Biochemist: The target is bacterial thioredoxin: MRDKVIHLSDGDFNTKVLESVKPVLVDFWAEWCGPCKVIAPILDEIAGEYADKLIIGKLNIDNNPETADKYSIRSIPTLGLFKDGELLSKQVGLLSKTELKEFLDKKI

The starting antibody Fv is: VH: EVQLVESGGGLVKPGGSLKLSCAASGFTISRAWMSWVRQTPEKRLELVAHIMKRTNQKYYPDTVKGRFTISRDNAKNTLYLQMSSLKSEDTAMYYCTREEFGIEGMNYWGQGTTLTVSS VL: DIVMTQSHKFMSTSVGDRVSITCKASQDIDGELAWYQQRPGQSPKLLIYSASKRHTGVPDRFTGSGSGTDFTFTISSVQAEDLAVYYCQQSYNDLFTFGGGTKLEIK

The predicted pose of the binder on its target:
Amino acid sequence: MRDKVIHLSDGDFNTKVLESVKPVLVDFWAEWCGPCKVIAPILDEIAGEYADKLIIGKLNIDNNPETADKYSIRSIPTLGLFKDGELLSKQVGLLSKTELKEFLDKKI
Amino acid sequence: EVQLVESGGGLVKPGGSLKLSCAASGFTISRAWMSWVRQTPEKRLELVAHIMKRTNQKYYPDTVKGRFTISRDNAKNTLYLQMSSLKSEDTAMYYCTREEFGIEGMNYWGQGTTLTVSS
Amino acid sequence: DIVMTQSHKFMSTSVGDRVSITCKASQDIDGELAWYQQRPGQSPKLLIYSASKRHTGVPDRFTGSGSGTDFTFTISSVQAEDLAVYYCQQSYNDLFTFGGGTKLEIK
């Protein structure tokens, strides 16, 4: 099965997110974060449904402290919407699929 | 019980230097977002230094950049603010603060220590 | 720097009244706003974070709302102990900035 969600690191964040021609939704997560596991399958579904409009990436905040600090990630899960090299919006906390689609449709 | 106790304030002439201390208990200082926030005589609150939990990256507003340095001594569980080239507008109550992960705000404050910069 | 503006420096109210304090950001800060209470002679105390979430132990009469640039802090039924200065603060970036404060006076 092809992985629809890209995995990000401090080393490739600029290239894969900031230089992207499509908007990128970044899931900031950690292994110990229970709610992060709940949102993960929702993101897999969104990645398929929004494939022409949006790229979805994941960034582990424990393994990638430079990016986590750069964008001031103070709570997880946090979804950051990036477009044209800038962070447009952060959404903190657990979202339903409906809530996430409303957020994306409003901001893209 | 999280406690933050500031000390080292006093009266200093313009151009002088002073080092503030914040003794922390109830948590490990090396794993925390911490700041120095000052309250002017006009009751305005101003961040003067912030240190990040993960990378120890430090942030200063332009008003104090180059003159103030935030640091921590993990062995003593103590946060410091080294101040130099002090000006009369640096006169304030200085608070040590801590932010807990998941609470997007400074949820612990010390009692403050007063710095007066006067001729 | 992101400028936080509280347009009223003083507000007068009576016990039992509903009072609202406003805070305006100079740019869109999403919901990354906190409210603090400072009673006379005390350090600031966090009441509301993320615009609308009450910190542990904060009474239900304190609420926050808003997003983007316009934020409101409301006390639904003012108590005598609510005599304090109230500050907003943005945490959108790591150079946190505060509003000028609103002093609530009880008649």
């Amino acid at each position: 099965m092809r992985d629809k969600v890209i995995h990000l690191s401090d080393g490739d964040f600029n290239t894969k997110v900031l230089e992207s021609v499509k908007p990128v939704l970044v899931d900031f997560w950690a292994e110990w974060c229970g709610p992060c596991k709940v949102i993960a399958p929702i993101l897999d579904e969104i990645a398929g449904e929004y494939a022409d409009k949006l790229i979805i990436g994941k960034l582990n905040i424990d393994n990638n402290p430079e990016t986590a600090d750069k964008y001031s990630i103070r709570s997880i899960p946090t979804l950051g919407l990036f477009k044209d090299g800038e962070l447009l919006s952060k959404q903190v906390g657990l979202l339903s699929k409906t809530e996430l689609k409303e957020f994306l449709d409003k901001k893209i | 019980e999280v406690q933050l106790v500031e000390s080292g304030g006093g009266l200093v002439k313009p151009g002088g230097s002073l080092k503030l201390s914040c003794a922390a208990s109830g948590f490990t200082i090396s794993r925390a977002w911490m700041s120095w926030v000052r309250q002017t005589p006009e009751k305005r609150l101003e961040l003067v230094a912030h240190i990040m939990k993960r990378t120890n990256q430090k942030y200063y507003p332009d008003t104090v950049k180059g003159r103030f340095t935030i640091s921590r001594d993990n062995a003593k569980n103590t946060l410091y603010l080294q101040m130099s080239s002090l000006k009369s507008e640096d006169t304030a109550m200085y608070y040590c603060t801590r932010e807990e992960f998941g609470i997007e705000g400074m949820n612990y404050w010390g009692q403050g220590t007063t710095l007066t910069v006067s001729s | 720097d992101i400028v936080m503006t509280q347009s009223h420096k003083f507000m007068s109210t009576s016990v039992g009244d509903r009072v609202s304090i406003t805070c305006k950001a100079s740019q869109d800060i999403d919901g990354e706003l906190a409210w603090y209470q400072q009673r006379p002679g005390q350090s600031p105390k966090l009441l509301i974070y993320s615009a609308s979430k009450r910190h542990t132990g904060v009474p239900d009469r304190f609420t926050g709302s808003g997003s983007g640039t316009d934020f409101t802090f409301t006390i639904s039924s003012v108590q005598a102990e609510d005599l304090a200065v109230y500050y907003c603060q943005q945490s959108y970036n790591d150079l946190f900035t505060f509003g000028g404060g609103t002093k609530l006076e009880i008649k």

Structural biologist: All the structures and binding effects we discuss come from computation, and none from measurement.

Biochemist: Numbering each chain sequentially, what does VH Gly102Ala do?

Structural biologist: Predicted binding is about the same, so glycine stays. This CDR-H3 residue makes a backbone-to-backbone hydrogen bond with target Arg74, which alanine preserves.

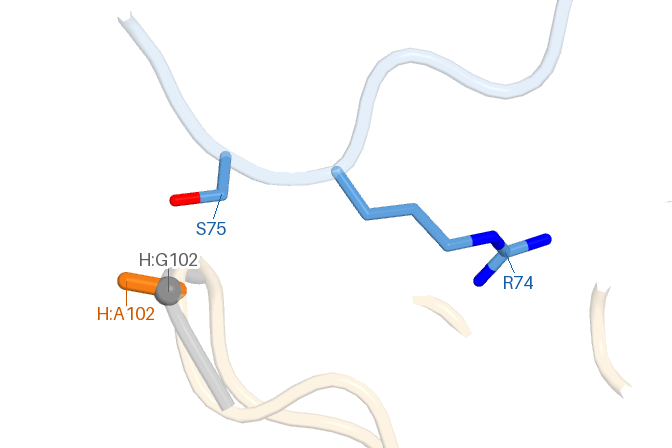
VH Gly102Ala beside target Arg74 and Ser75, with the old side chain gray, the new one orange and target residues blue. Dashes in these pictures mark polar contacts in a single prediction; the text counts only contacts that most of the models share.

Biochemist: What about VL Asp94Trp, in CDR-L3?

Structural biologist: It is computed to be neutral and is not kept. Aspartate hydrogen-bonds to target Ser72 and forms a salt bridge with Arg74. Tryptophan instead rests against both and bonds to the target's Asp69 backbone, so gains may offset losses.

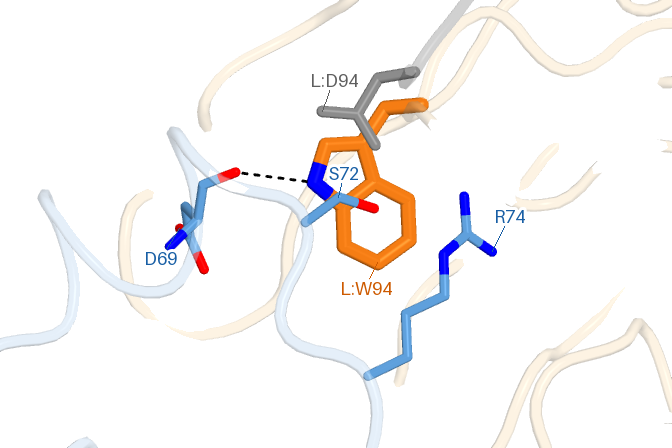
VL Asp94Trp with target Asp69, Ser72 and Arg74.

Biochemist: And VL Phe96Leu, in the same loop?

Structural biologist: The mutant is a comparable predicted binder, so phenylalanine remains. Its ring lies against target Arg74, which leucine hardly reaches. New packing elsewhere, including VH Trp33 against target Ile73, may compensate.

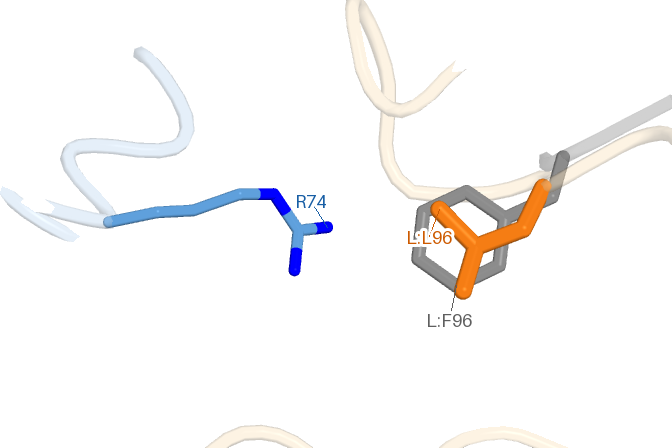
VL Phe96Leu with target Arg74.

Biochemist: How does VL Asp30Glu fare?

Structural biologist: It leaves predicted binding essentially unchanged and is set aside. Either acid in this CDR-L1 position hydrogen-bonds to target Ser89 and the Lys90 backbone. The longer glutamate also leans on Lys90, without evident benefit.

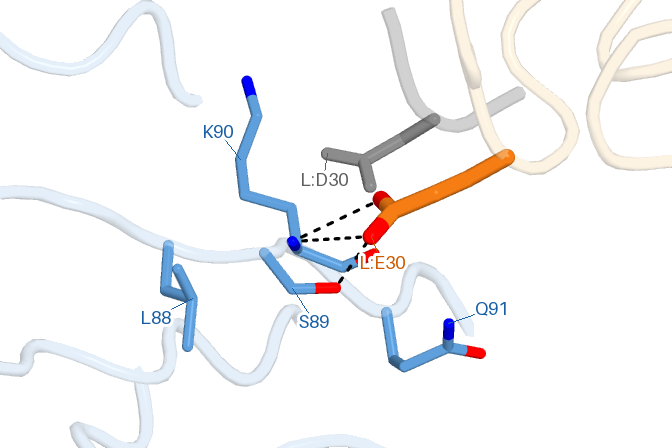
VL Asp30Glu with target Leu88, Ser89, Lys90 and Gln91.

Biochemist: What happens with VH Arg54Asn, in CDR-H2?

Structural biologist: The computed effect is negligible, and arginine stays. Asparagine gives up the salt bridge to target Asp69 and a bond to the Ile73 backbone, but hydrogen-bonds to Asp69 and still touches Pro65. The positive charge therefore seems dispensable beside this helix.

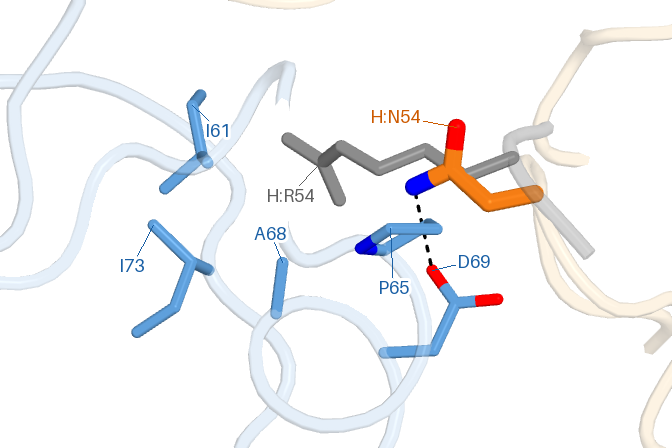
VH Arg54Asn with target Pro65, Ala68, Asp69 and Ile73.

Biochemist: And VH Tyr59Phe?

Structural biologist: Predicted binding holds level, so the replacement is not adopted. This CDR-H2 tyrosine only grazes target Asp69, and without its hydroxyl the ring makes no consistent contact.

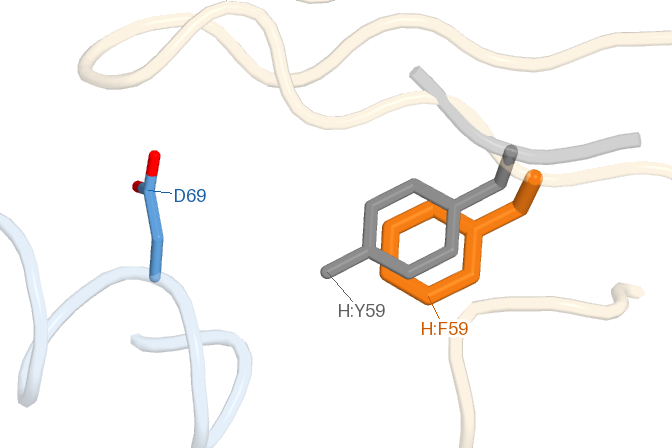
VH Tyr59Phe with target Asp69.

Biochemist: What does VL Tyr92Trp do?

Structural biologist: It is predicted to strengthen binding and enters the working design. Tyrosine in this CDR-L3 position just brushes target Leu87 and Lys90, whereas tryptophan packs against Leu87, Ser89 and Lys90. The larger ring probably covers this strand more fully.

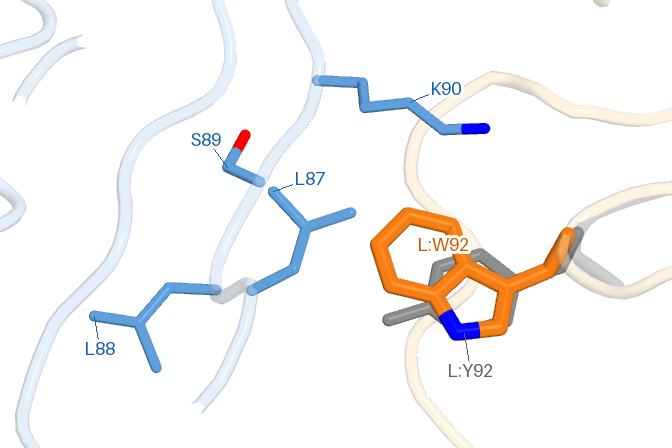
VL Tyr92Trp with target Leu87, Leu88, Ser89 and Lys90.

Biochemist: On that background, how about VH Phe101Leu?

Structural biologist: This mutant is a poorer predicted binder, so phenylalanine stays. Its ring reaches from CDR-H3 to target Trp32, Ile61, Arg74, Ser75 and Ile76, all in loops. Leucine retains only Trp32 and Arg74, suggesting that a smaller hydrophobic group cannot span the patch.

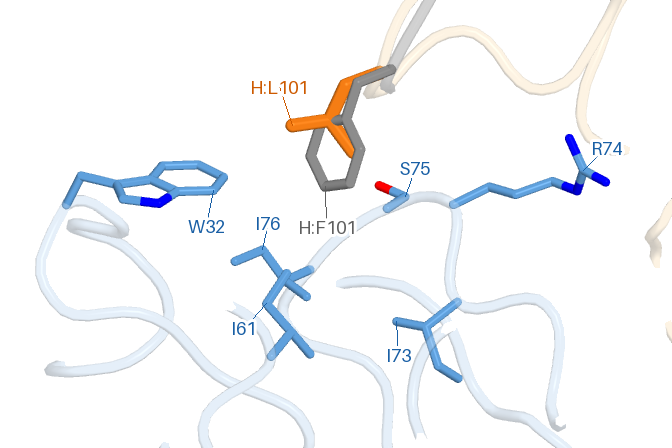
VH Phe101Leu with target Trp32, Ile61, Arg74, Ser75 and Ile76.

Biochemist: And VL Asp28Glu?

Structural biologist: No real change in binding is predicted, and aspartate remains. It sits in CDR-L1, marginally touching target Lys107, while glutamate finds no stable partner.

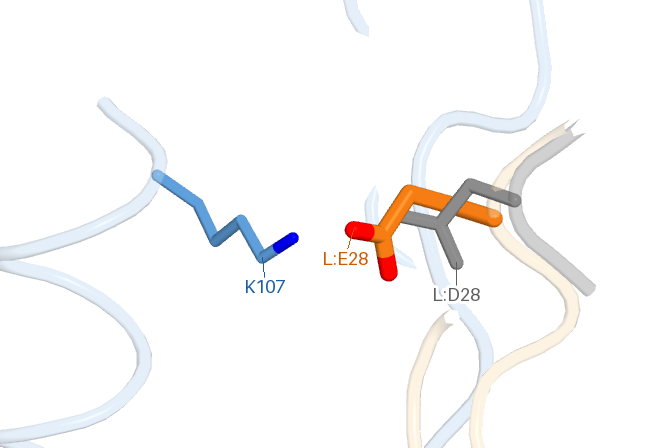
VL Asp28Glu with target Lys107.

Biochemist: What about VH Gly102Thr together with VL Asp30Glu?

Structural biologist: The pair is computed to be strongly unfavorable and is dropped. The mutant cannot be placed reliably on the target, so the fate of the bonds to target Arg74, Ser89 and Lys90 is unknown. Since VL Glu30 and VH Ala102 are each tolerated in the starting design, I suspect that branched threonine crowds or distorts CDR-H3, but it is not tested alone.

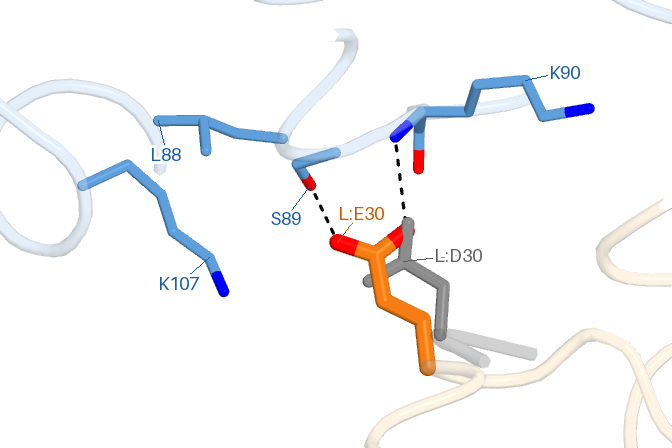
VL Asp30Glu, from the double mutant, with target Leu88, Ser89, Lys90 and Lys107.

Biochemist: What about VH Arg54Leu together with VL Glu32His?

Structural biologist: This mutant is a far better predicted binder, and both replacements join the working design. Leucine keeps only the packing against target Pro65, losing arginine's contacts with Ala68, Asp69 and Ile73. In CDR-L1, histidine exchanges glutamate's salt bridge to target Lys90 for packing and a hydrogen bond to that residue's backbone. The VL Trp92 backbone also gains a bond to Lys90. A closer fit along the target strand may explain the gain, but neither replacement can take the credit alone.

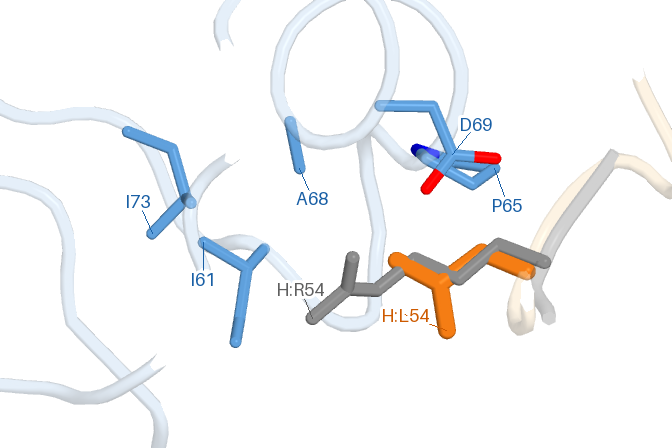
VH Arg54Leu, from the double mutant, with target Pro65, Ala68, Asp69 and Ile73.

Biochemist: How does VL Asp94Asn fare?

Structural biologist: It is computed to be favorable and is carried forward. In the working design, aspartate bonds only to target Ser72. Asparagine keeps that hydrogen bond and adds others to Arg74 and the Asp69 backbone, while VH His50 also gains one to target Arg74. An amide both donates and accepts hydrogen bonds, which may suit these mixed partners.

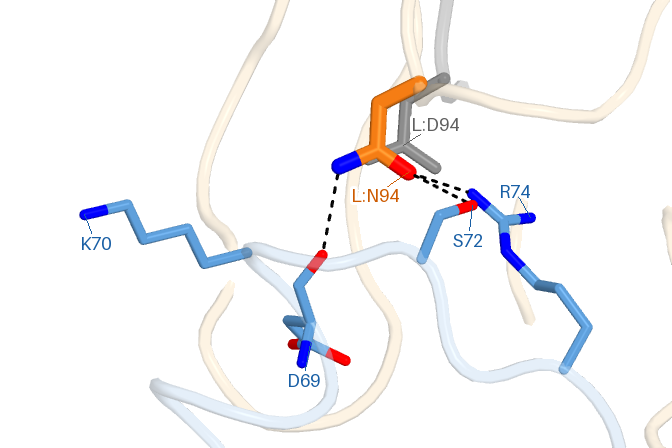
VL Asp94Asn with target Asp69, Lys70, Ser72 and Arg74.

Biochemist: And VL Asn94Tyr at that same position?

Structural biologist: It is predicted to weaken binding, so asparagine stays. Tyrosine bonds only through its backbone, to target Ser72, and the link from VH His50 to target Arg74 disappears. New backbone bonds from VL Ser91 and Asn93 to that arginine apparently do not make up for the amide's network.

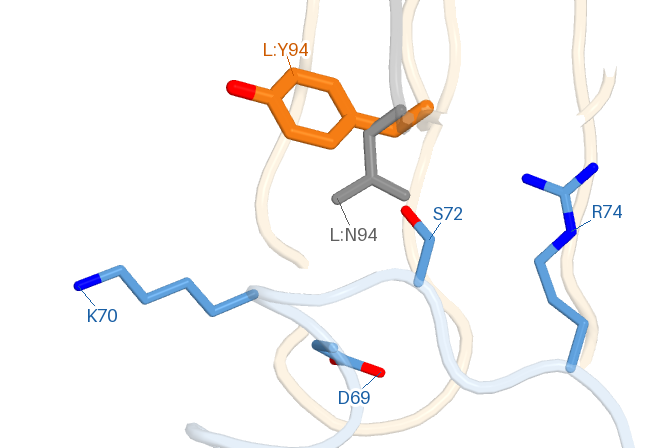
VL Asn94Tyr with target Asp69, Lys70, Ser72 and Arg74.

Biochemist: What does VH Phe101Tyr do?

Structural biologist: Predicted binding is similar, and phenylalanine is retained. Tyrosine still lies against target Trp32, Arg74 and Ser75, but trades packing on Ile61 and Ile76 for a hydrogen bond to the Ile76 backbone. VH Gly102 also loses its bond to target Arg74. Unlike leucine, another aromatic ring seems an adequate substitute.

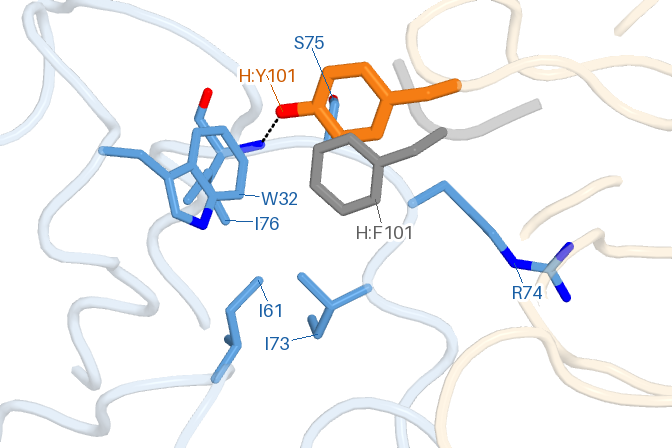
VH Phe101Tyr with target Trp32, Ile61, Arg74, Ser75 and Ile76.

Biochemist: And VL Asn93Tyr?

Structural biologist: It is computed to be neutral and is left out. Either residue at this CDR-L3 position only skims target Ser72.

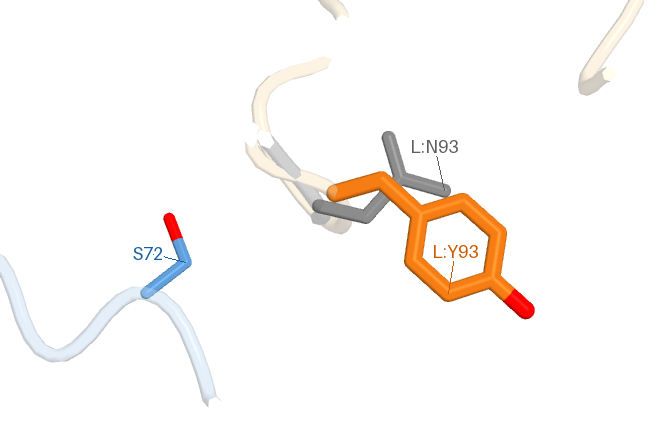
VL Asn93Tyr with target Ser72.

Biochemist: Which design comes out best overall?

Structural biologist: The one carrying VH Arg54Leu with VL Glu32His, Tyr92Trp and Asp94Asn. It is a far better predicted binder than the start, with a confidently modelled interface. Its sequence is: VH: EVQLVESGGGLVKPGGSLKLSCAASGFTISRAWMSWVRQTPEKRLELVAHIMKLTNQKYYPDTVKGRFTISRDNAKNTLYLQMSSLKSEDTAMYYCTREEFGIEGMNYWGQGTTLTVSS VL: DIVMTQSHKFMSTSVGDRVSITCKASQDIDGHLAWYQQRPGQSPKLLIYSASKRHTGVPDRFTGSGSGTDFTFTISSVQAEDLAVYYCQQSWNNLFTFGGGTKLEIK

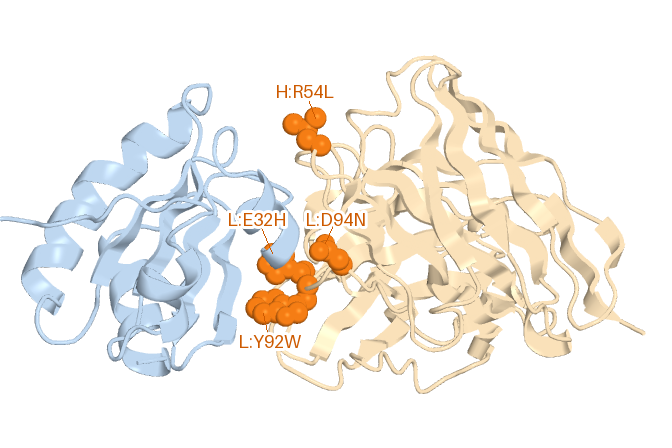
The final complex, with the target pale blue, the binder pale orange and side chains that differ from the start as orange spheres.

Biochemist: So what does this target want from a binder?

Structural biologist: The predictions favor surrounding target Arg74. VH Trp33, VH Glu104 and VL Phe96 pack against it, VH Glu99 supplies a salt bridge, and VH His50, the VH Gly102 backbone and VL Asn94 provide hydrogen bonds. They favor a small amide at VL 94, and phenylalanine or tyrosine at VH 101 for the loop patch around target Trp32.

Along the target strand from Leu87 to Gln91, they favor a broad tryptophan ring at VL 92, with an acid at VL 30 supplying hydrogen bonds. Histidine at VL 32 and leucine at VH 54 are favored as a pair, despite costing salt bridges, while VH Met52 and Thr55 hold the target helix at Asp69.

They argue against leucine at VH 101, tyrosine in place of VL Asn94, and VH Thr102 combined with VL Glu30. The replacements at the fringe, at VH 59, VL 28 and VL 93, offer no predicted gain.